The target is a peptidyl-prolyl cis-trans isomerase from Vibrio.

Target sequence: MKVHYHGELLDGTVFDSSVERGEPISFGLNQVIKGWQEGVQLMVVGEKTRFYIPSNLGYGKNGTGPIPPSAVLIFDVELLAIE

Starting binder: DKELNRLVELMNEHIQKALQKAKGDKKKELRYRKLYVAYRRLLGKAKSVKEFKEIVERFKEALKAQ

None of these binders has been made or tested, so every structure and binding effect here is a computed prediction.

The first candidate carries N5H, in the binder's first helix, and its predicted affinity is higher than that of the starting design. The asparagine rests against the target's L10. Histidine keeps that contact, reaches the target's V72 and hydrogen bonds to the backbone of its S70. A flat ring with polar nitrogens probably suits a spot where greasy side chains sit beside an available backbone group. This candidate becomes the template, the best design so far and the one on which new mutations are made.

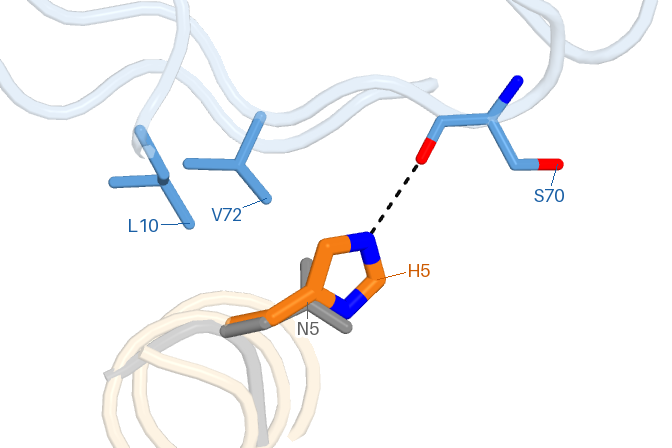
N5H beside the target's L10, S70 and V72, with the old side chain in gray, the new one in orange and target residues in blue. Dashes in these pictures mark polar contacts in a single prediction; the text counts only contacts that most of the models share.

With H5T in place, the binder is predicted to underperform the template. Threonine still touches the target's V72 but loses both L10 and the hydrogen bond to S70, likely because it is too short to span them. A new contact between the binder's L43 and the target's Y52 does not make up the difference, and H5 stays.

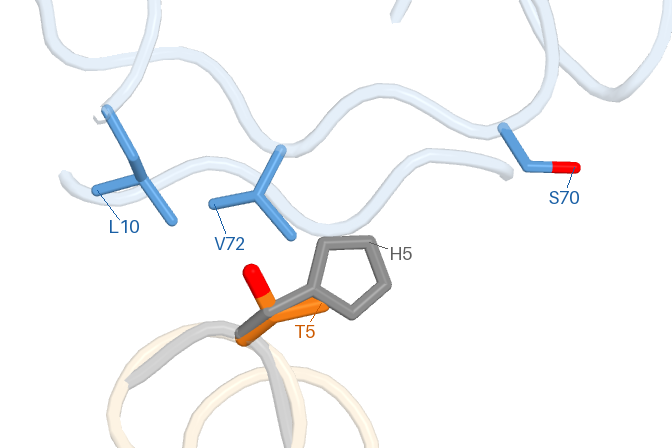
H5T with the target's L10, S70 and V72.

Together, L4S, H5N and F52V sharply reduce predicted binding. The variant cannot be placed reliably on the target, so only the old contacts offer clues. The mutations undo the histidine, shrink a leucine that grazes the target's L10, and shrink the third-helix phenylalanine that lies against the target's Y52. Their shares of the loss cannot be separated.

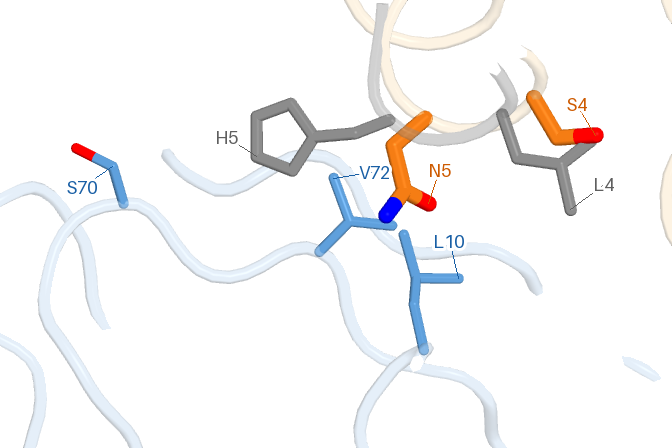
H5N and L4S, laid onto the template's pose near the target's L10, S70 and V72.

For the candidate with H5M and E9W, modelled engagement of the target falls steeply, again without a trustworthy bound structure. In the template, the binder's E9 lies against the target's P54 and V72 and hydrogen bonds to both the backbone and side chain of S55. Bulky tryptophan is unlikely to reproduce that arrangement, and methionine lacks the histidine's hydrogen-bonding groups. Either change could be responsible.

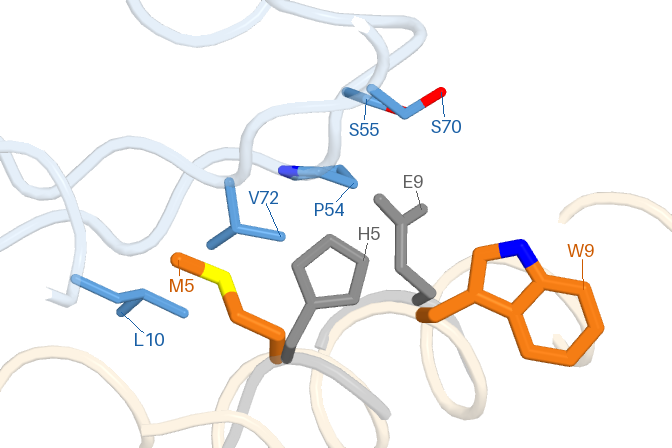
H5M and E9W, laid onto the template's pose near the target's L10, P54, S55, S70 and V72.

With L43M, in the second helix, predicted binding improves. The leucine only brushes the target's Y52, whereas methionine settles against it, perhaps because its longer, flexible chain adapts to the ring. The binder's L4 also gains firm contact with the target's L10 and Y52. M43 joins the template.

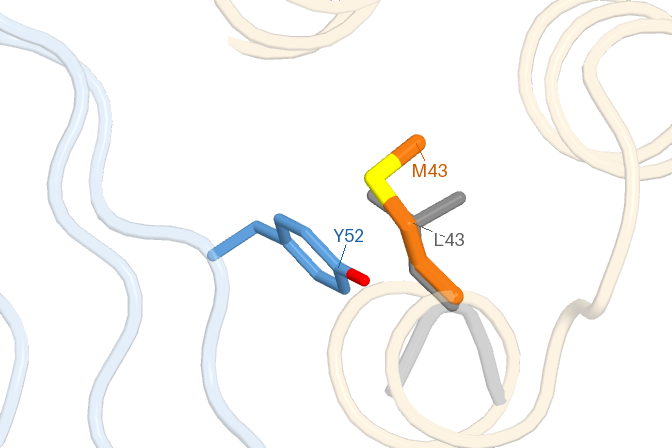
L43M next to the target's Y52.

Binding by the variant with I15K and R40Y is predicted to surpass that of the template. The arginine, on the second helix, touches the target's G35 and hydrogen bonds to its backbone. Tyrosine keeps both interactions and spreads across the target's E38, G39, F51 and I53, although the binder's V37 loses touch with E38. Glycines leave room for a broad ring to approach, which may explain the fit.

On the first helix, I15 has no steady partner, while the lysine just reaches the target's E38 and L57. The tyrosine shows the larger change in contacts, but neither mutation is tested alone. Both are carried forward.

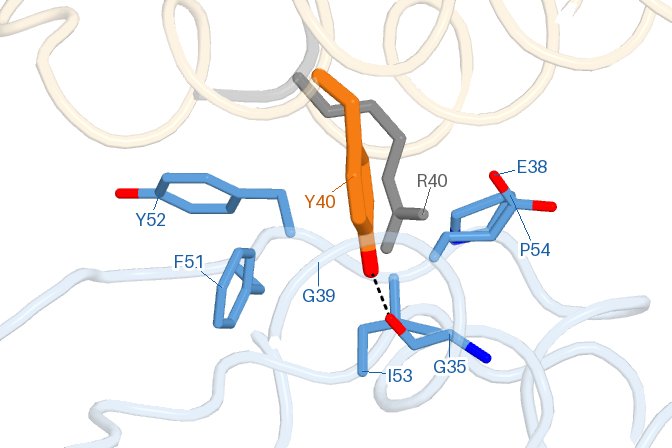
R40Y among the target's G35, E38, G39, F51, Y52, I53 and P54.

The candidate combining M11N, N12E and A62V has far lower predicted affinity than the template. Binder positions 11 and 62 have no lasting target contact before or after. At 12, glutamate keeps the asparagine's contact with the target's P54 and hydrogen bond to N56, and also leans on N56 and L57. Elsewhere, the binder's R41 gains a hydrogen bond to the target's L42 backbone, but its Y36 leaves L57 and its Y40 lets go of G35. The mutations away from the interface might be disturbing the binder's own helices.

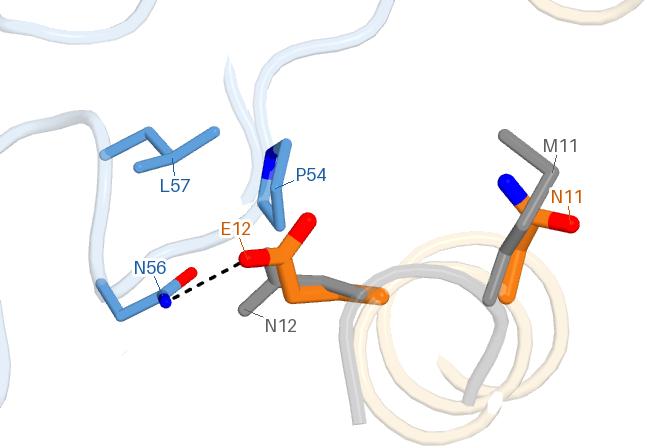
N12E and M11N, with the target's P54, N56 and L57.

With Y40A and F52M in place, the binder appears in the prediction to fall short of the template. Methionine preserves the contact with the target's Y52. Alanine, however, gives up the tyrosine's whole patch, hydrogen bond included, and only skims the target's R50. The binder's V37 regains the target's E38, while its M43 comes off Y52. The missing ring is the likelier cause, though the pair does not prove it.

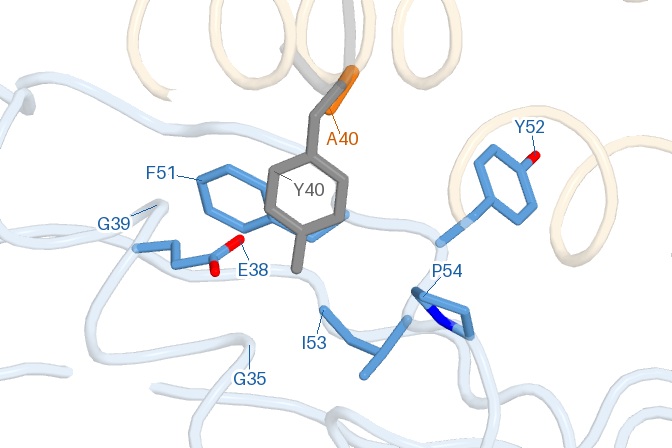
Y40A with the target's G35, E38, G39, F51, Y52, I53 and P54.

On its own, N12E leaves predicted binding about the same, and the template is unchanged. Glutamate again keeps the target's P54 and the hydrogen bond to N56 while reaching L57. The binder's Y36 picks up the target's E38, but Y40 loses I53 and M43 loses Y52, so gains and losses may cancel. The earlier triple mutant's large drop therefore seems to depend on M11N, A62V or both.

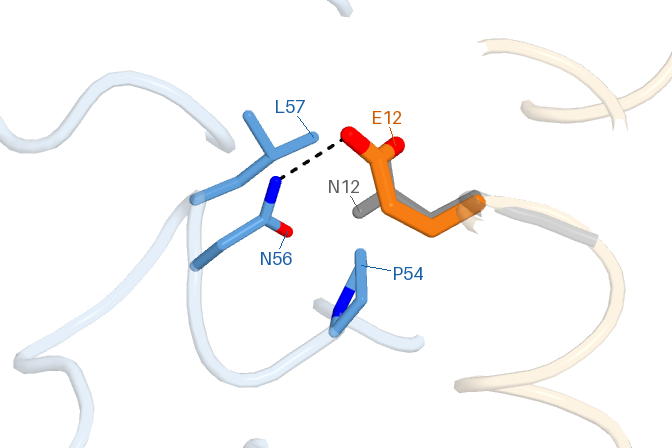
N12E with the target's P54, N56 and L57.

When Y36D and Y40S are combined, predicted engagement wanes dramatically. The binder's Y36 had covered the target's L57, and aspartate instead puts a negative charge near the target's E38, where repulsion is expected. Serine, like alanine before it, vacates the patch around the target's G35 and G39 and hardly reaches R50. The binder's M43 also loses the target's Y52. Lost aromatic surface and the charge conflict plausibly both contribute.

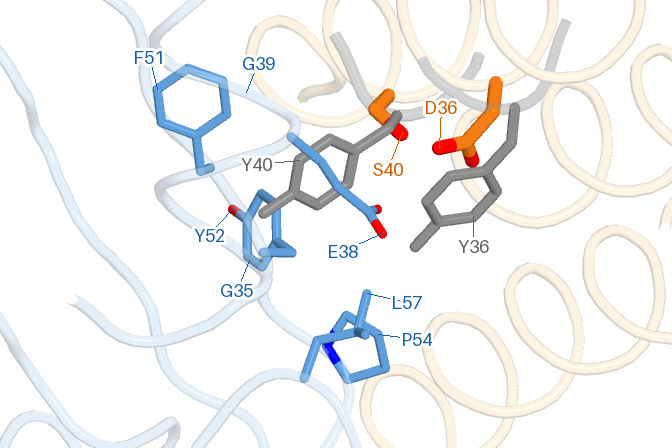
Y40S and Y36D with the target's G35, E38, G39, F51, Y52, P54 and L57.

With V8L and E9T, computed binding weakens greatly. Leucine touches the same target residues as valine: Y52, P54 and V72. Threonine loses the glutamate's hydrogen bonds to S55 and makes only glancing contact with P54 and N56. Neighbors on the first helix loosen too, with H5 losing the target's L10 and S70, and N12 losing P54, although the binder's Y36 gains a hydrogen bond to E38. The missing S55 bonds are a natural suspect, but the larger leucine could also be nudging the helix away.

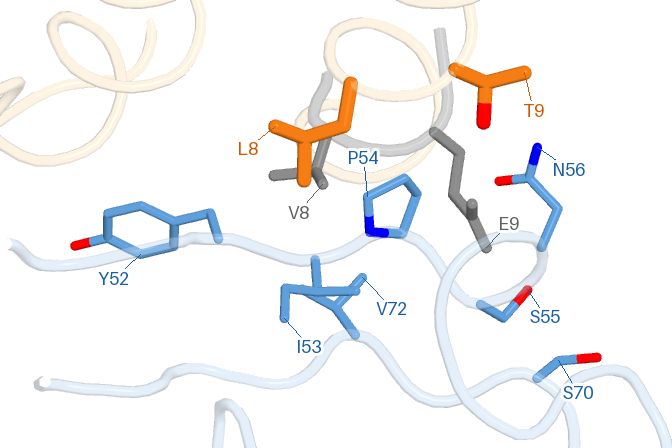
V8L and E9T with the target's Y52, I53, P54, S55, N56, S70 and V72.

Binding by the variant with H5K and Q16P is expected to trail the template by a wide margin, and no dependable bound arrangement emerges. Lysine removes the ring that bridges the target's L10, V72 and S70. The binder's Q16 only grazes the target's N56, but proline cannot donate a backbone hydrogen bond and may kink the first helix.

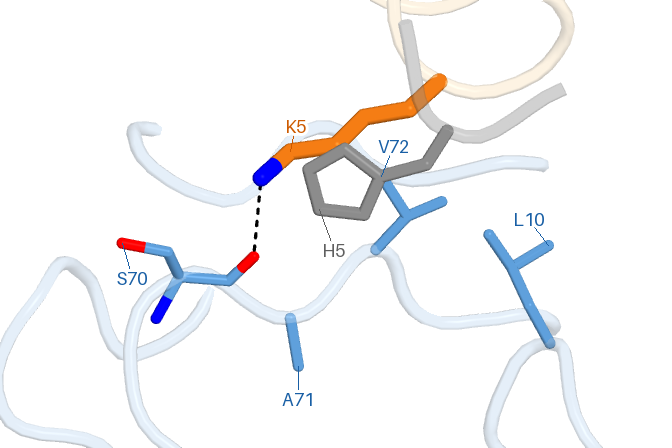
H5K, laid onto the template's pose near the target's L10, S70, A71 and V72.

The candidate with N12L, F52I and K60R has higher predicted affinity than the template. Leucine trades the hydrogen bond to the target's N56 for contact with L57 while keeping P54, a sensible match for those two nonpolar side chains. Isoleucine maintains the phenylalanine's contact with the target's Y52, and position 60 stays off the interface. The binder's Y36 gains the target's E38 as its Y40 loses I53. No mutation can take sole credit, and all three enter the template.

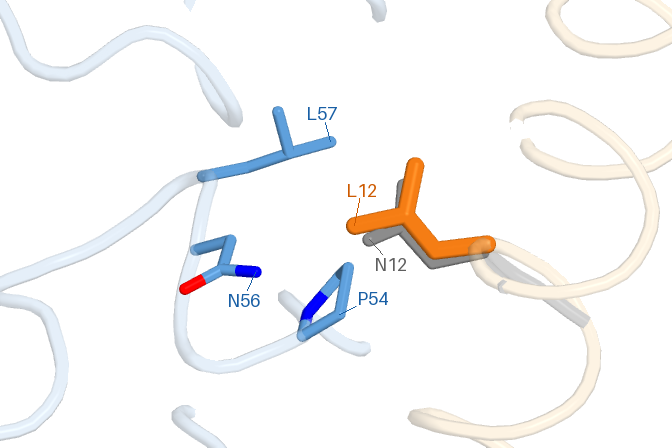
N12L with the target's P54, N56 and L57.

With E9K in place, the binder is predicted to underperform the template by far. Lysine finds no stable partner, giving up the target's P54, V72 and S55. It cannot accept hydrogen bonds as a carboxylate does, which probably matters at S55. The losses spread, as the binder's H5 drops its bond to S70, Y36 leaves L57 and Y40 loosens against G35, even though Y36 forms a hydrogen bond to the target's E38.

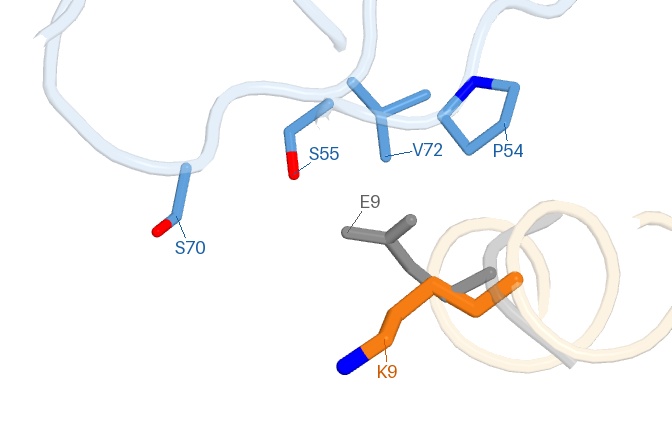
E9K with the target's P54, S55, S70 and V72.

In this binder, M43L does little to alter predicted binding. The restored leucine now sits against the target's Y52 just as methionine does, and the only lost contact is between the binder's Y36 and the target's E38. Methionine's earlier advantage seems to depend on the surrounding sequence. The template keeps M43.

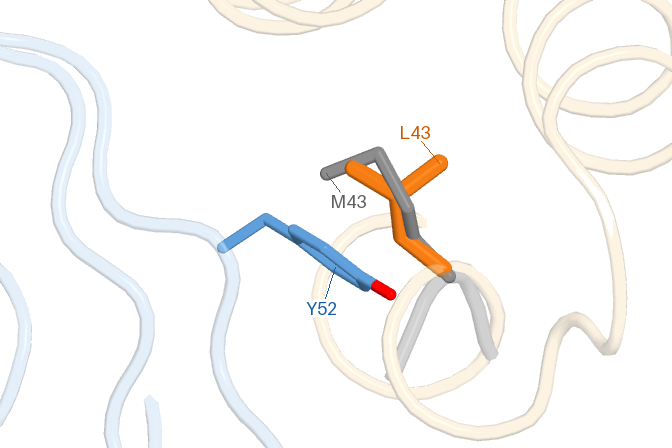
M43L next to the target's Y52.

For the E9V variant, modelled engagement drops sharply. Valine is nonpolar, yet holds neither the target's P54 nor V72, and it cannot hydrogen bond to S55. Once more the binder's H5 loses S70 and its Y36 leaves L57. New contacts, including a salt bridge from the binder's K45 to the target's E47, do not compensate. Taken with lysine, this suggests that position 9 needs the glutamate's combination of reach and hydrogen-bond acceptors.

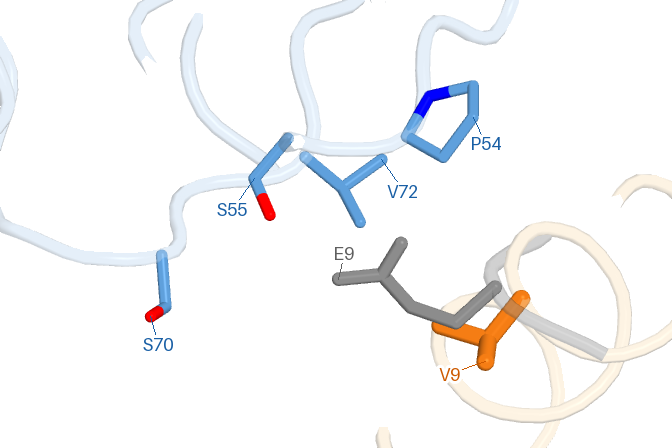
E9V with the target's P54, S55, S70 and V72.

With L4Q, predicted binding weakens markedly. Leucine lies against both the target's L10 and Y52, while glutamine retains only L10. The visible change is small for such a drop, but a polar amide is probably a poor match for this hydrophobic patch.

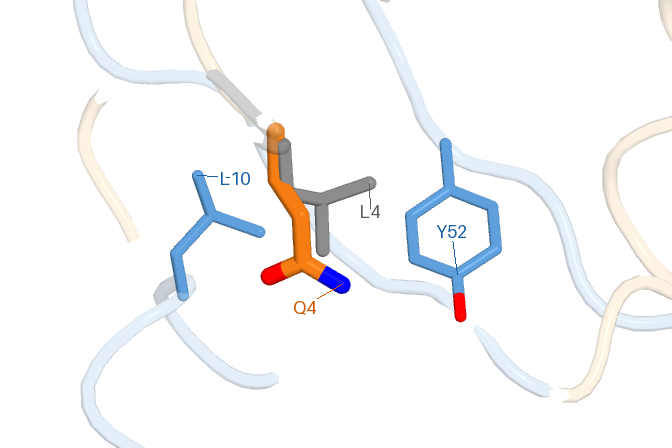
L4Q with the target's L10 and Y52.

Binding by the G44Q variant is predicted to lag far behind the template, and its position on the target becomes uncertain. This second-helix glycine lies just within reach of the target's R50 and Y52. There may simply be no room for glutamine's side chain where the helix passes so close.

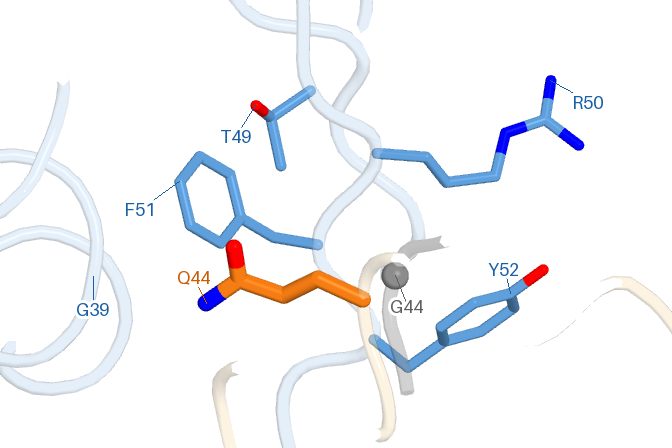
G44Q, laid onto the template's pose near the target's G39, T49, R50, F51 and Y52.

The L12I candidate has much lower predicted affinity than the template. Both isomers touch the target's P54 and L57, so the local contacts do not explain it. Elsewhere, the binder's Y36 leaves L57 and hydrogen bonds to E38, and its Y40 loosens against G35. Isoleucine branches closer to the backbone than leucine, asparagine or glutamate, which might shift how the helices sit.

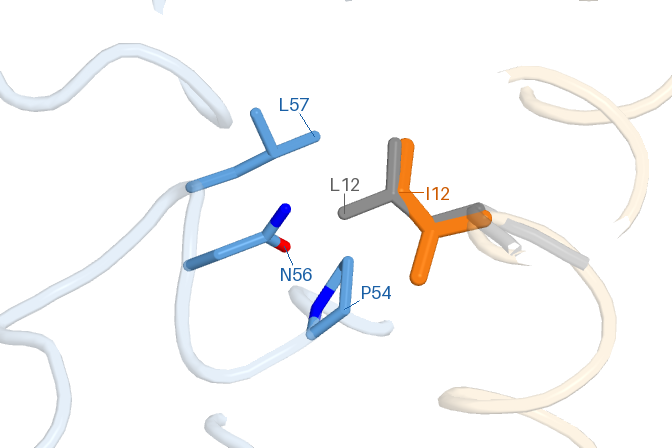
L12I with the target's P54, N56 and L57.

The best design overall carries N5H, N12L, I15K, R40Y, L43M, F52I and K60R. It is predicted to bind far better than the starting binder, with a confidently modelled interface.

Final binder: DKELHRLVELMLEHKQKALQKAKGDKKKELRYRKLYVAYYRLMGKAKSVKEIKEIVERFREALKAQ

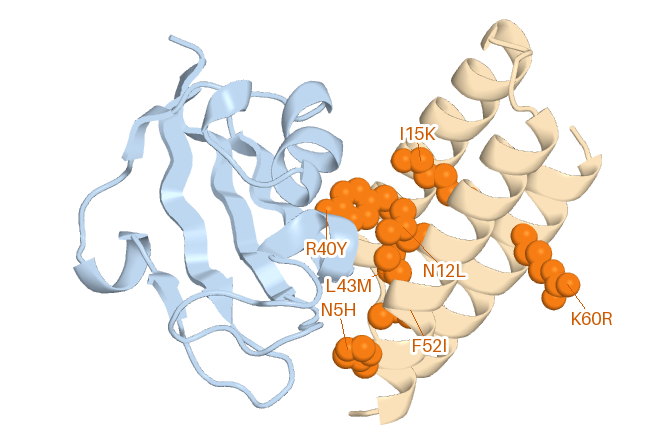
The final complex, with the target in pale blue, the binder in pale orange and side chains that differ from the start as orange spheres.

Along the binder's first helix, the predictions favor nonpolar side chains interleaved with well-placed polar ones. L4, V8 and L12 cover the target's L10, Y52, P54, V72 and L57. H5 combines ring contact with a hydrogen bond to the S70 backbone, and E9 bonds to S55, with every tested replacement faring badly. K15 forms a salt bridge with the target's E38 in the final model.

On the second helix, the predictions favor tyrosine at 36, over the target's E38 and L57, and at 40, over G35, G39 and F51. The binder's R41 pairs with the target's E47, and glycine at 44 appears to allow a close approach. The target's Y52 is well served by methionine or leucine at binder position 43 and a hydrophobic residue such as isoleucine at 52.

The predictions argue against glutamine at 4 or 44, threonine at 5, isoleucine at 12 and any loss of E9. Less certainly, since they appear only alongside other mutations, they also disfavor small residues at 40, a negative charge beside the target's E38 and proline within the first helix.